Fitting a nanobody to an acidic, helical surface

A surface that mixes carboxylates with aromatic and aliphatic side chains poses an awkward problem for a binder. Nonpolar groups favor being covered, while neighboring acids pay a price for losing water unless they get a polar partner in return. This site, formed by helices and loops of a bacterial threonine transporter (possibly just one domain of it), was such a mixture, and the binder was a nanobody. All structures and outcomes here were computed, so every effect on binding is a prediction.

Target sequence: MTDTITQSSPFNSALETGLRSVAILAEACPDEFDLRRLLYFDYLVVHSSDADGPDSLHPNTPLRNGELLVRRGIIERGLLLFIGRSLVERHARADGIFYAASDGAGPFLECLQSAYSQTLRERAAWALDTFGSLDDDELKSYFDARFERWTREFQAVQQPPELQL

Starting nanobody: QVQLVESGGGLVQAGGSLRLSCAASGRNFIILAMGWFRQAPGKERDIVAAIIWNRGRTYYADSVKGRFTISRDNAKNTVYLQMNSLKPEDTAVYYCNALVLDTDTREVYHSWGQGTQVTVSS

The predicted pose of the binder on its target:
């Protein structure tokens, strides 16, 4: 299965996204994220300038319609890859399915010495330090406001065609 | 809504220093992060520096690393930007920005100051 619309990496997008999920979950430790919360933080890490991360605190950064939906499937496949490597744990709770970094996640990330992995960990730390204390409703309000601003701006100009999924 | 008031801008010779301040005021808010942006004539508004309120983690644009220092005073809800070794290309309107949580409505939003002019003469 290919969700390749936004890929430009030599890695499968599921592998790259799974690595990002490991970094996010390791930074969130001991907290566990369900898939929706992980989706929000994946977006913040990937689009740090859009989320006022280490590169920007800009309130006008648009949230494109549909980007969050496409990322959900890729995140799920990435999580499966790293669950299989015992770097992510899946926990069934009364209120849903949650994911956590295993004890091996930190040492694994430390063994990655590339500039890419250092940037990834820094972006995850920024996202969690800034937004990690917010509950799901507070996070939703942040993303909804950005989506509403994007919709208003597009209604003022002709909206370009989008690929349907 | 939280209000942000900047101060400390002005005219300075190249090589000089300025210190900007931005105080947040209002009711029922928690600061998540604050930072500084700048906009030169004819250019886009760009991030300069930011600080996460709870943990004090900082970010600097590459163009200002080593010359600018962001800091905060939690008790006064105030962020500072110490600007040293100023260059003519630092000339811009500097805007304070805060990411805040409204504790009544539980909305998370950005607030902007009105800006303060920094002019660096050669």
């Amino acid at each position: 299965m290919t969700d390749t619309i936004t890929q430009s990496s030599p890695f499968n997008s599921a592998l790259e996204t799974g690595l990002r999920s490991v970094a996010i979950l390791a930074e969130a430790c001991p907290d566990e994220f369900d898939l929706r919360r992980l989706l929000y933080f994946d977006y913040l890490v990937v689009h740090s300038s859009d989320a006022d991360g280490p590169d920007s605190l800009h309130p006008n950064t648009p949230l494109r319609n549909g980007e969050l939906l496409v990322r959900r499937g890729i995140i799920e496949r990435g999580l499966l890859l790293f669950i299989g490597r015992s770097l992510v744990e899946r926990h069934a709770r009364a209120d849903g399915i949650f994911y956590a970094a295993s004890d091996g996640a930190g040492p694994f990330l430390e063994c990655l010495q590339s500039a890419y992995s250092q940037t990834l960990r820094e972006r995850a730390a920024w996202a969690l330090d800034t937004f990690g204390s917010l509950d799901d409703d507070e996070l939703k309000s942040y993303f909804d406001a950005r989506f509403e601003r994007w919709t208003r701006e597009f209604q003022a100009v002709q909206q370009p065609p989008e690929l349907q999924l | 809504q939280v209000q942000l008031v900047e101060s400390g801008g002005g005219l300075v010779q190249a090589g000089g220093s300025l210190r900007l301040s931005c105080a947040a005021s209002g009711r029922n808010f928690i600061i998540l992060a604050m930072g500084w942006f700048r906009q030169a004539p004819g250019k886009e508004r760009d991030i300069v520096a930011a600080i996460i309120w709870n943990r004090g983690r900082t970010y600097y644009a590459d163009s200002v690393k080593g010359r600018f220092t962001i800091s905060r005073d939690n008790a006064k809800n105030t962020v500072y930007l110490q600007m040293n070794s100023l260059k003519p290309e630092d000339t811009a309107v500097y805007y304070c920005n805060a990411l805040v949580l409204d504790t009544d409505t539980r909305e998370v939003y950005h607030s902007w100051g009105q800006g303060t002019q920094v002019t660096v003469s050669s």

Residues are numbered sequentially along each chain, without an antibody numbering scheme. Each trial was made from, and compared with, the best design so far, called the parent.

The first trial was p.Leu99Phe, in the binder's CDR3, where leucine lay against the target's Phe131 and Tyr142. With this swap, the predicted association deteriorated sharply. The variant had no reliable placement on the target, so its contacts could not be read. A rigid ring may have been too bulky beside those aromatics.

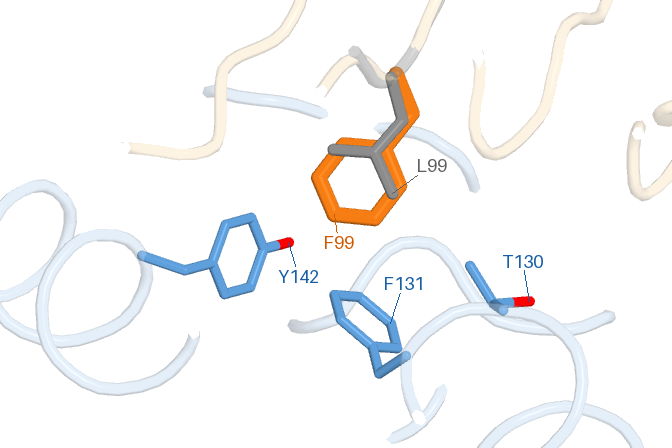
The p.Leu99Phe variant overlaid on the parent's pose near target Phe131 and Tyr142, with the old side chain gray, the new one orange and target residues blue. Here and below, any dashes link polar atoms that lie close in one sampled model; the description keeps to bonds found in a majority of the models.

Next came p.Arg57Met in CDR2, replacing an arginine that formed a salt bridge with the target's Asp129. Computationally, the variant bound far less favorably than the parent. No dependable pose emerged. Methionine kept much of arginine's length without its charge, which suggested that the ion pair mattered.

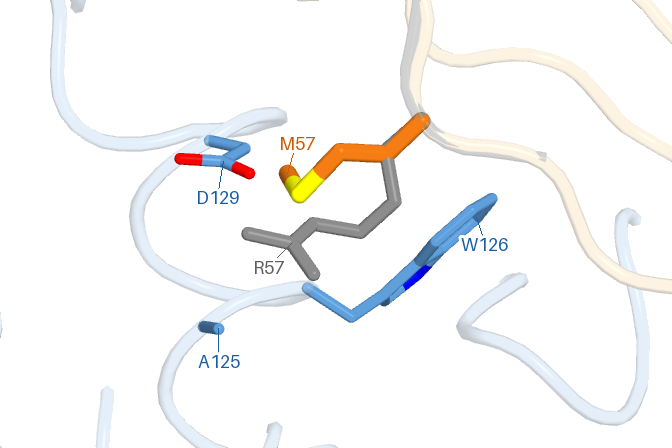
The p.Arg57Met variant overlaid on the parent's pose near target Trp126 and Asp129.

The swap p.Val108Phe altered a CDR3 valine that nestled against the target's Leu134, Glu138 and Tyr142, its backbone hydrogen-bonded to Ser141. It was expected to weaken binding greatly. Its position on the target was uncertain, perhaps because a space suited to valine could not accept a phenyl ring.

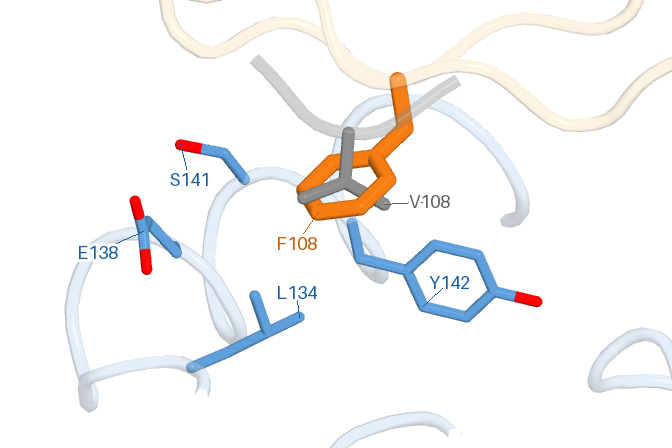
The p.Val108Phe swap with target Leu134, Glu138, Ser141 and Tyr142.

In CDR1, p.Ala33Met lengthened a side chain that only grazed the target's Thr130. The change helped predicted binding. Methionine reached both Trp126 and Thr130, plausibly filling spare room with a flexible, nonpolar chain. Elsewhere, binder Ile47 met target Gly53 and binder Tyr59 hydrogen-bonded to the backbone of target Trp126, while the bond from binder Val108 to Ser141 was lost. This design became the parent.

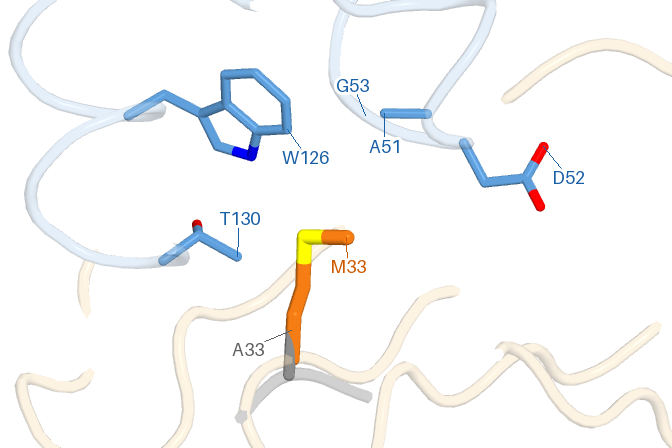
The p.Ala33Met swap with target residues including Trp126 and Thr130.

The following trial, p.Arg57Leu, again replaced the binder arginine paired with target Asp129. The modeled association became much worse, and no trustworthy pose was found. Branched leucine, like unbranched methionine, could not pair with a carboxylate, so the missing charge was the likeliest common cause.

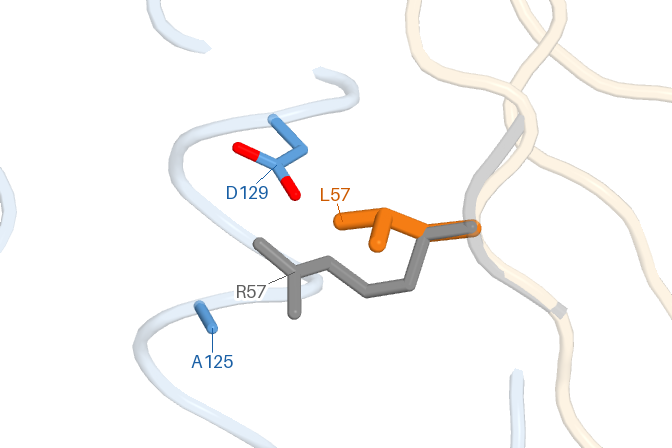
The p.Arg57Leu variant overlaid on the parent's pose near target Ala125 and Asp129.

With p.Val108Met, a flexible chain took over from the valine resting on target Leu134, Glu138 and Tyr142. In the calculations, this binder compared very poorly with the parent and lacked a convincing placement. Flexibility evidently did not make up for extra length, hinting that valine's compactness was useful.

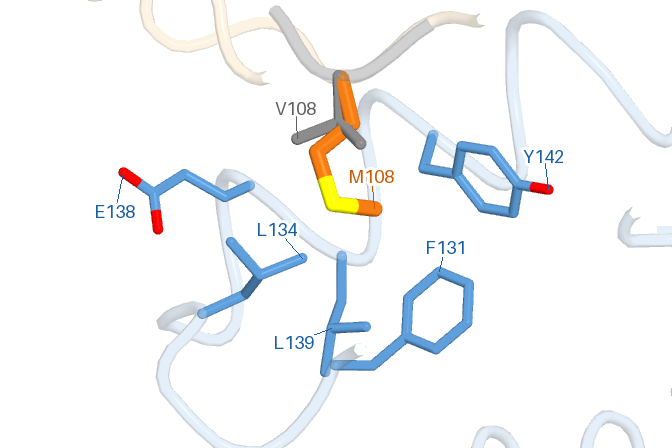
The p.Val108Met variant overlaid on the parent's pose near target Leu134, Glu138 and Tyr142.

The next trial combined p.Ile52Ser in CDR2 with p.Glu107Asp in CDR3. The isoleucine sat against target Asp129, and the glutamate just brushed target Ser141. Together the swaps were expected to improve binding. Binder Ser52 stayed against Asp129, and binder Asp107 hydrogen-bonded to Ser141. The binder's Arg57 also gained a salt bridge to target Glu27 and contact with Ala125, while its Tyr59 hydrogen-bonded to Asp129. A small polar residue may have been a better neighbor for the acid, and the shorter carboxylate may have met Ser141 more neatly, but neither swap was tested alone. Both were carried forward.

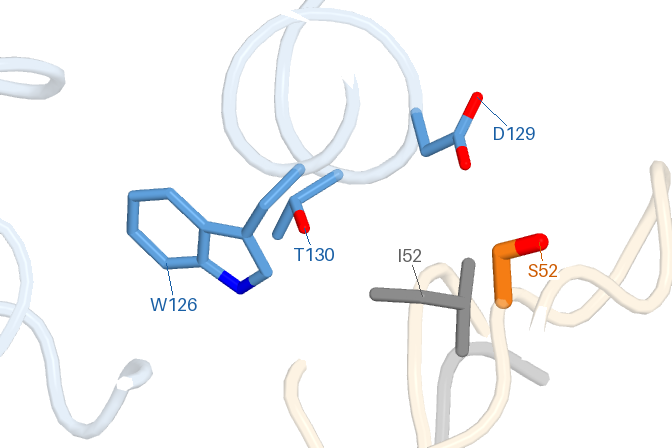
The p.Ile52Ser swap with target Trp126, Asp129 and Thr130.

Then p.Leu101Arg put a positive charge in CDR3, where leucine leaned on the target's Glu138. The change badly hurt predicted binding. No credible pose remained, and the parent's contacts did not explain why, since arginine beside glutamate looked reasonable. A nearby opposite charge was apparently not enough.

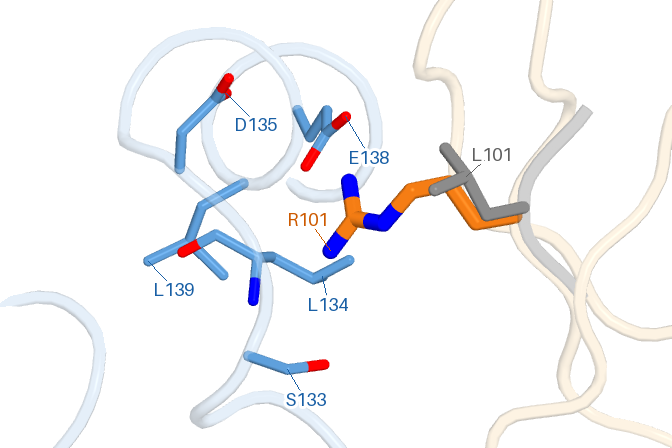
The p.Leu101Arg variant overlaid on the parent's pose near target Leu134, Asp135 and Glu138.

The same leucine, still against target Glu138, was the subject of p.Leu101Tyr. Here the computed association deteriorated severely. Tyrosine settled on target Leu134 and Tyr142, and the binder shifted. Binder residues Leu32, Asn54 and Arg55 picked up target Thr130, Ser133 and Leu128, respectively, but binder Phe37, Ile47 and Arg57 came away from target Asp52, Gly53 and Ala125. Accommodating a larger residue may have cost the fit elsewhere, and size could have been arginine's problem too.

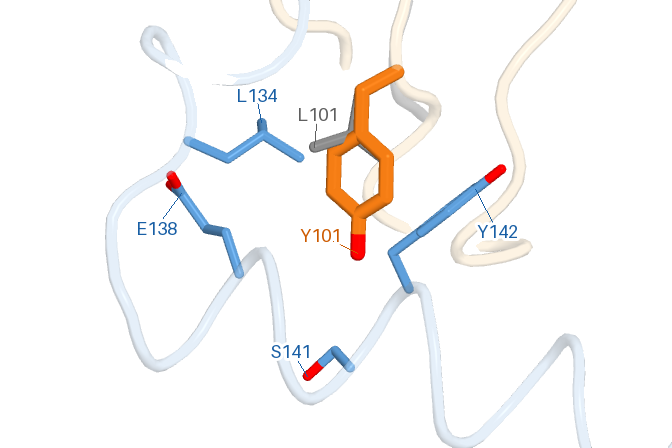
The p.Leu101Tyr swap near target Leu134, Glu138 and Tyr142, with the parent overlaid on the new pose.

Back in CDR1, p.Leu32His replaced a leucine in contact with target Leu134. Computationally, this variant bound comparably to the parent. Histidine kept that contact and added a hydrogen bond to target Ser133, a gain perhaps offset by the cost of taking a polar ring out of water. The parent kept its leucine.

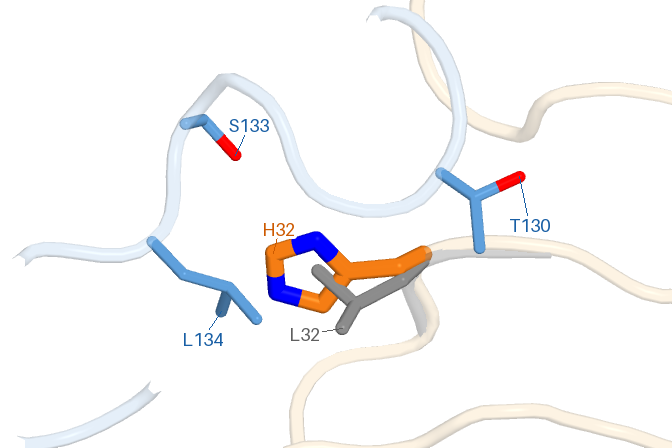
The p.Leu32His swap with target Thr130, Ser133 and Leu134.

The reversion p.Met33Ala removed the methionine that now rested on target Thr130. It was expected to leave binding about as it was. Alanine made only glancing contact with target Trp126 and Thr130, and binder Tyr59 lost its packing on Trp126 and its hydrogen bonds to that residue's backbone and to Asp129. The contacts did not explain why this cost so little. Methionine's earlier benefit may have become dispensable once Ser52 and Asp107 were in the binder, but it stayed in the parent.

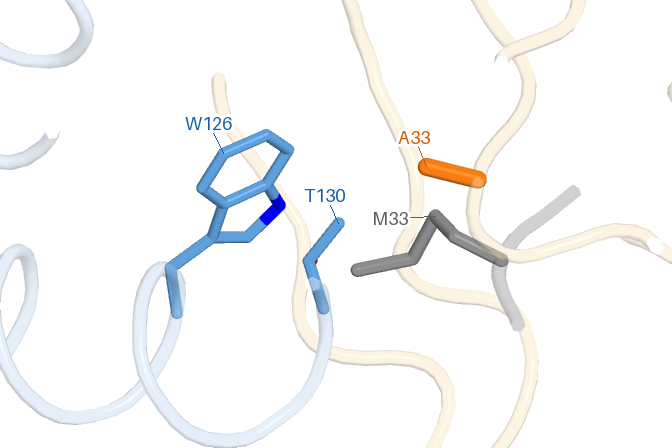
The p.Met33Ala swap with target Trp126 and Thr130.

Another trial, p.Leu32Phe, revisited the binder leucine touching target Leu134. This change was predicted to hurt binding heavily, and the variant could not be placed with any certainty. Since histidine had been tolerated, a ring as such was probably not the trouble. Phenylalanine was somewhat larger and could offer no side-chain hydrogen bond to Ser133.

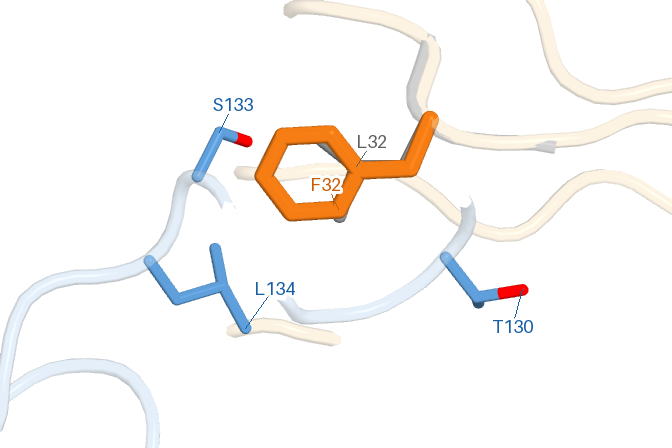
The p.Leu32Phe variant overlaid on the parent's pose near target Ser133 and Leu134.

The swap p.Leu99Thr put a smaller, polar residue in place of the CDR3 leucine lying against target Phe131 and Tyr142. With it, the modeled association improved. Threonine contacted target Thr130 instead. Binder Ser52 gained a hydrogen bond to target Asp129, binder Asn97 gained one to target Asp52, and binder Tyr59 reached target Glu122. Meanwhile, binder Leu32 let go of Leu134, and binder Leu101 and Val108 eased off Glu138. Less bulk may have let the nanobody settle into better polar contacts, consistent with phenylalanine's poor showing here. This became the new parent.

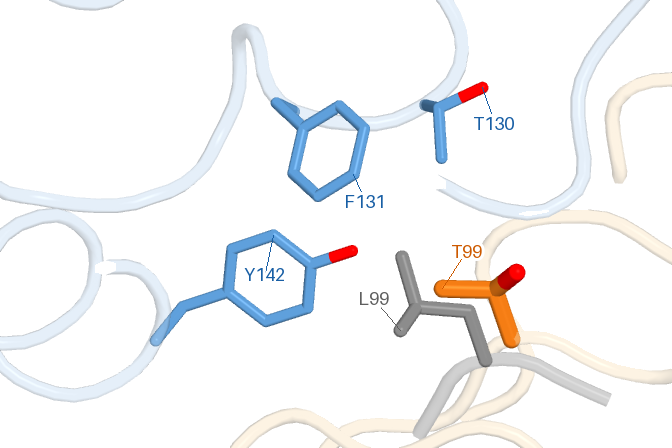
The p.Leu99Thr swap with target Thr130, Phe131 and Tyr142.

With p.Val108Ile, a single methylene was added to a valine that now lay on target Leu134 and Tyr142, with a backbone hydrogen bond to Arg146. In the calculations, the variant bound much less favorably than the parent. Isoleucine touched Leu134, Glu138 and Tyr142, but the bond to Arg146 was gone. Even slight growth may have displaced the backbone, in keeping with the results for phenylalanine and methionine.

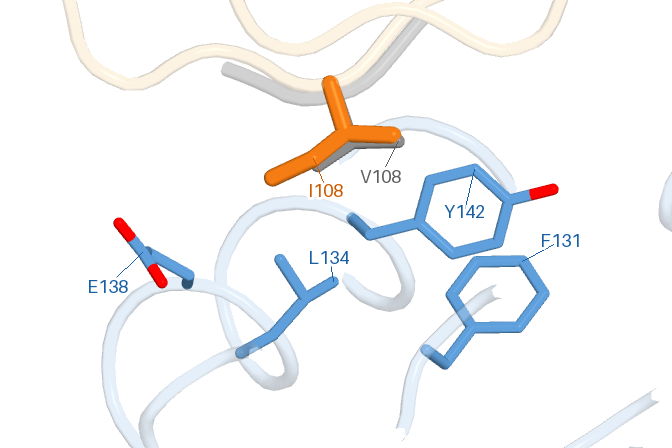
The p.Val108Ile swap with target Leu134, Glu138 and Tyr142.

The swap p.Leu101Arg was then tried in this parent, where the leucine only skimmed target Leu134 and Glu138. It was again expected to weaken binding drastically, and gave no reliable pose. Such faint contacts did not account for the loss, though leucine might have helped shape the CDR3 loop.

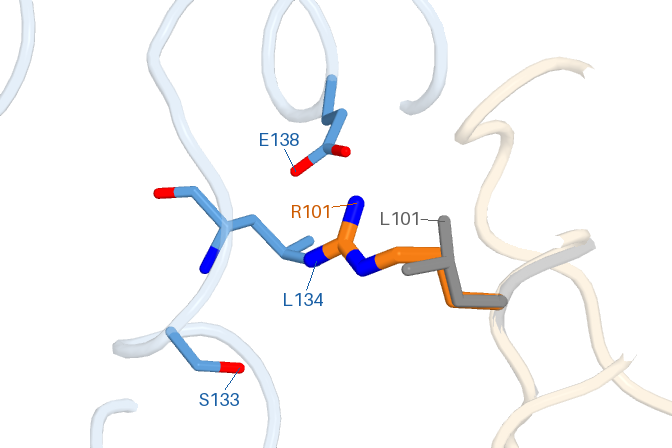
The p.Leu101Arg variant overlaid on the parent's pose near target Ser133, Leu134 and Glu138.

The best design overall carried p.Ala33Met, p.Ile52Ser, p.Leu99Thr and p.Glu107Asp. Its predicted binding was far better than that of the starting nanobody, and its interface was modeled with confidence.

Final nanobody: QVQLVESGGGLVQAGGSLRLSCAASGRNFIILMMGWFRQAPGKERDIVAAISWNRGRTYYADSVKGRFTISRDNAKNTVYLQMNSLKPEDTAVYYCNATVLDTDTRDVYHSWGQGTQVTVSS

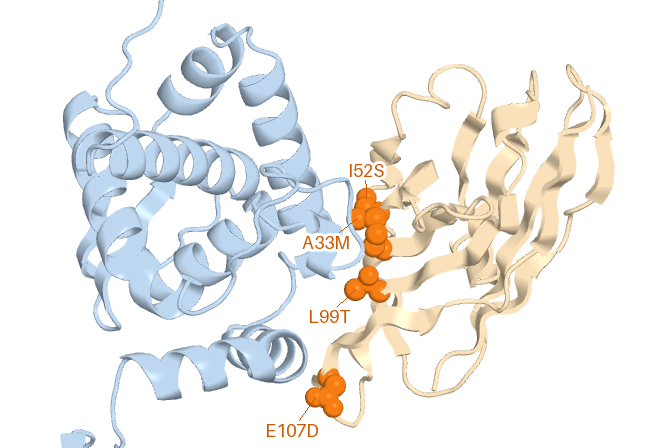
The whole final complex, with the target pale blue, the binder pale orange and side chains that differ from the start as orange spheres.

For this target, the predictions favored polar partners for the acids. Binder Arg57 bridged target Glu27 and Asp129, supported by Arg55 at Glu27 and by hydrogen bonds from Ser52 and Tyr59 to Asp129. Binder Asn97 and His110 hydrogen-bonded to target Asp52, and binder Arg106 paired with target Glu138. Of these, only Arg57 was tested by swapping it alone. Binder Asp107 bonded to target Ser141, though its benefit was seen only together with Ser52.

Elsewhere, the predictions favored modest side chains on the binder: valine at 108 against target Leu134 and Tyr142, threonine at 99 against Thr130, and leucine at 101. Position 33 accepted methionine or alanine near target Trp126, and position 32 accepted leucine or histidine. The things to avoid were a nonpolar residue at 57, phenylalanine at 32 or 99, arginine or tyrosine at 101, and any of the larger residues tried at 108.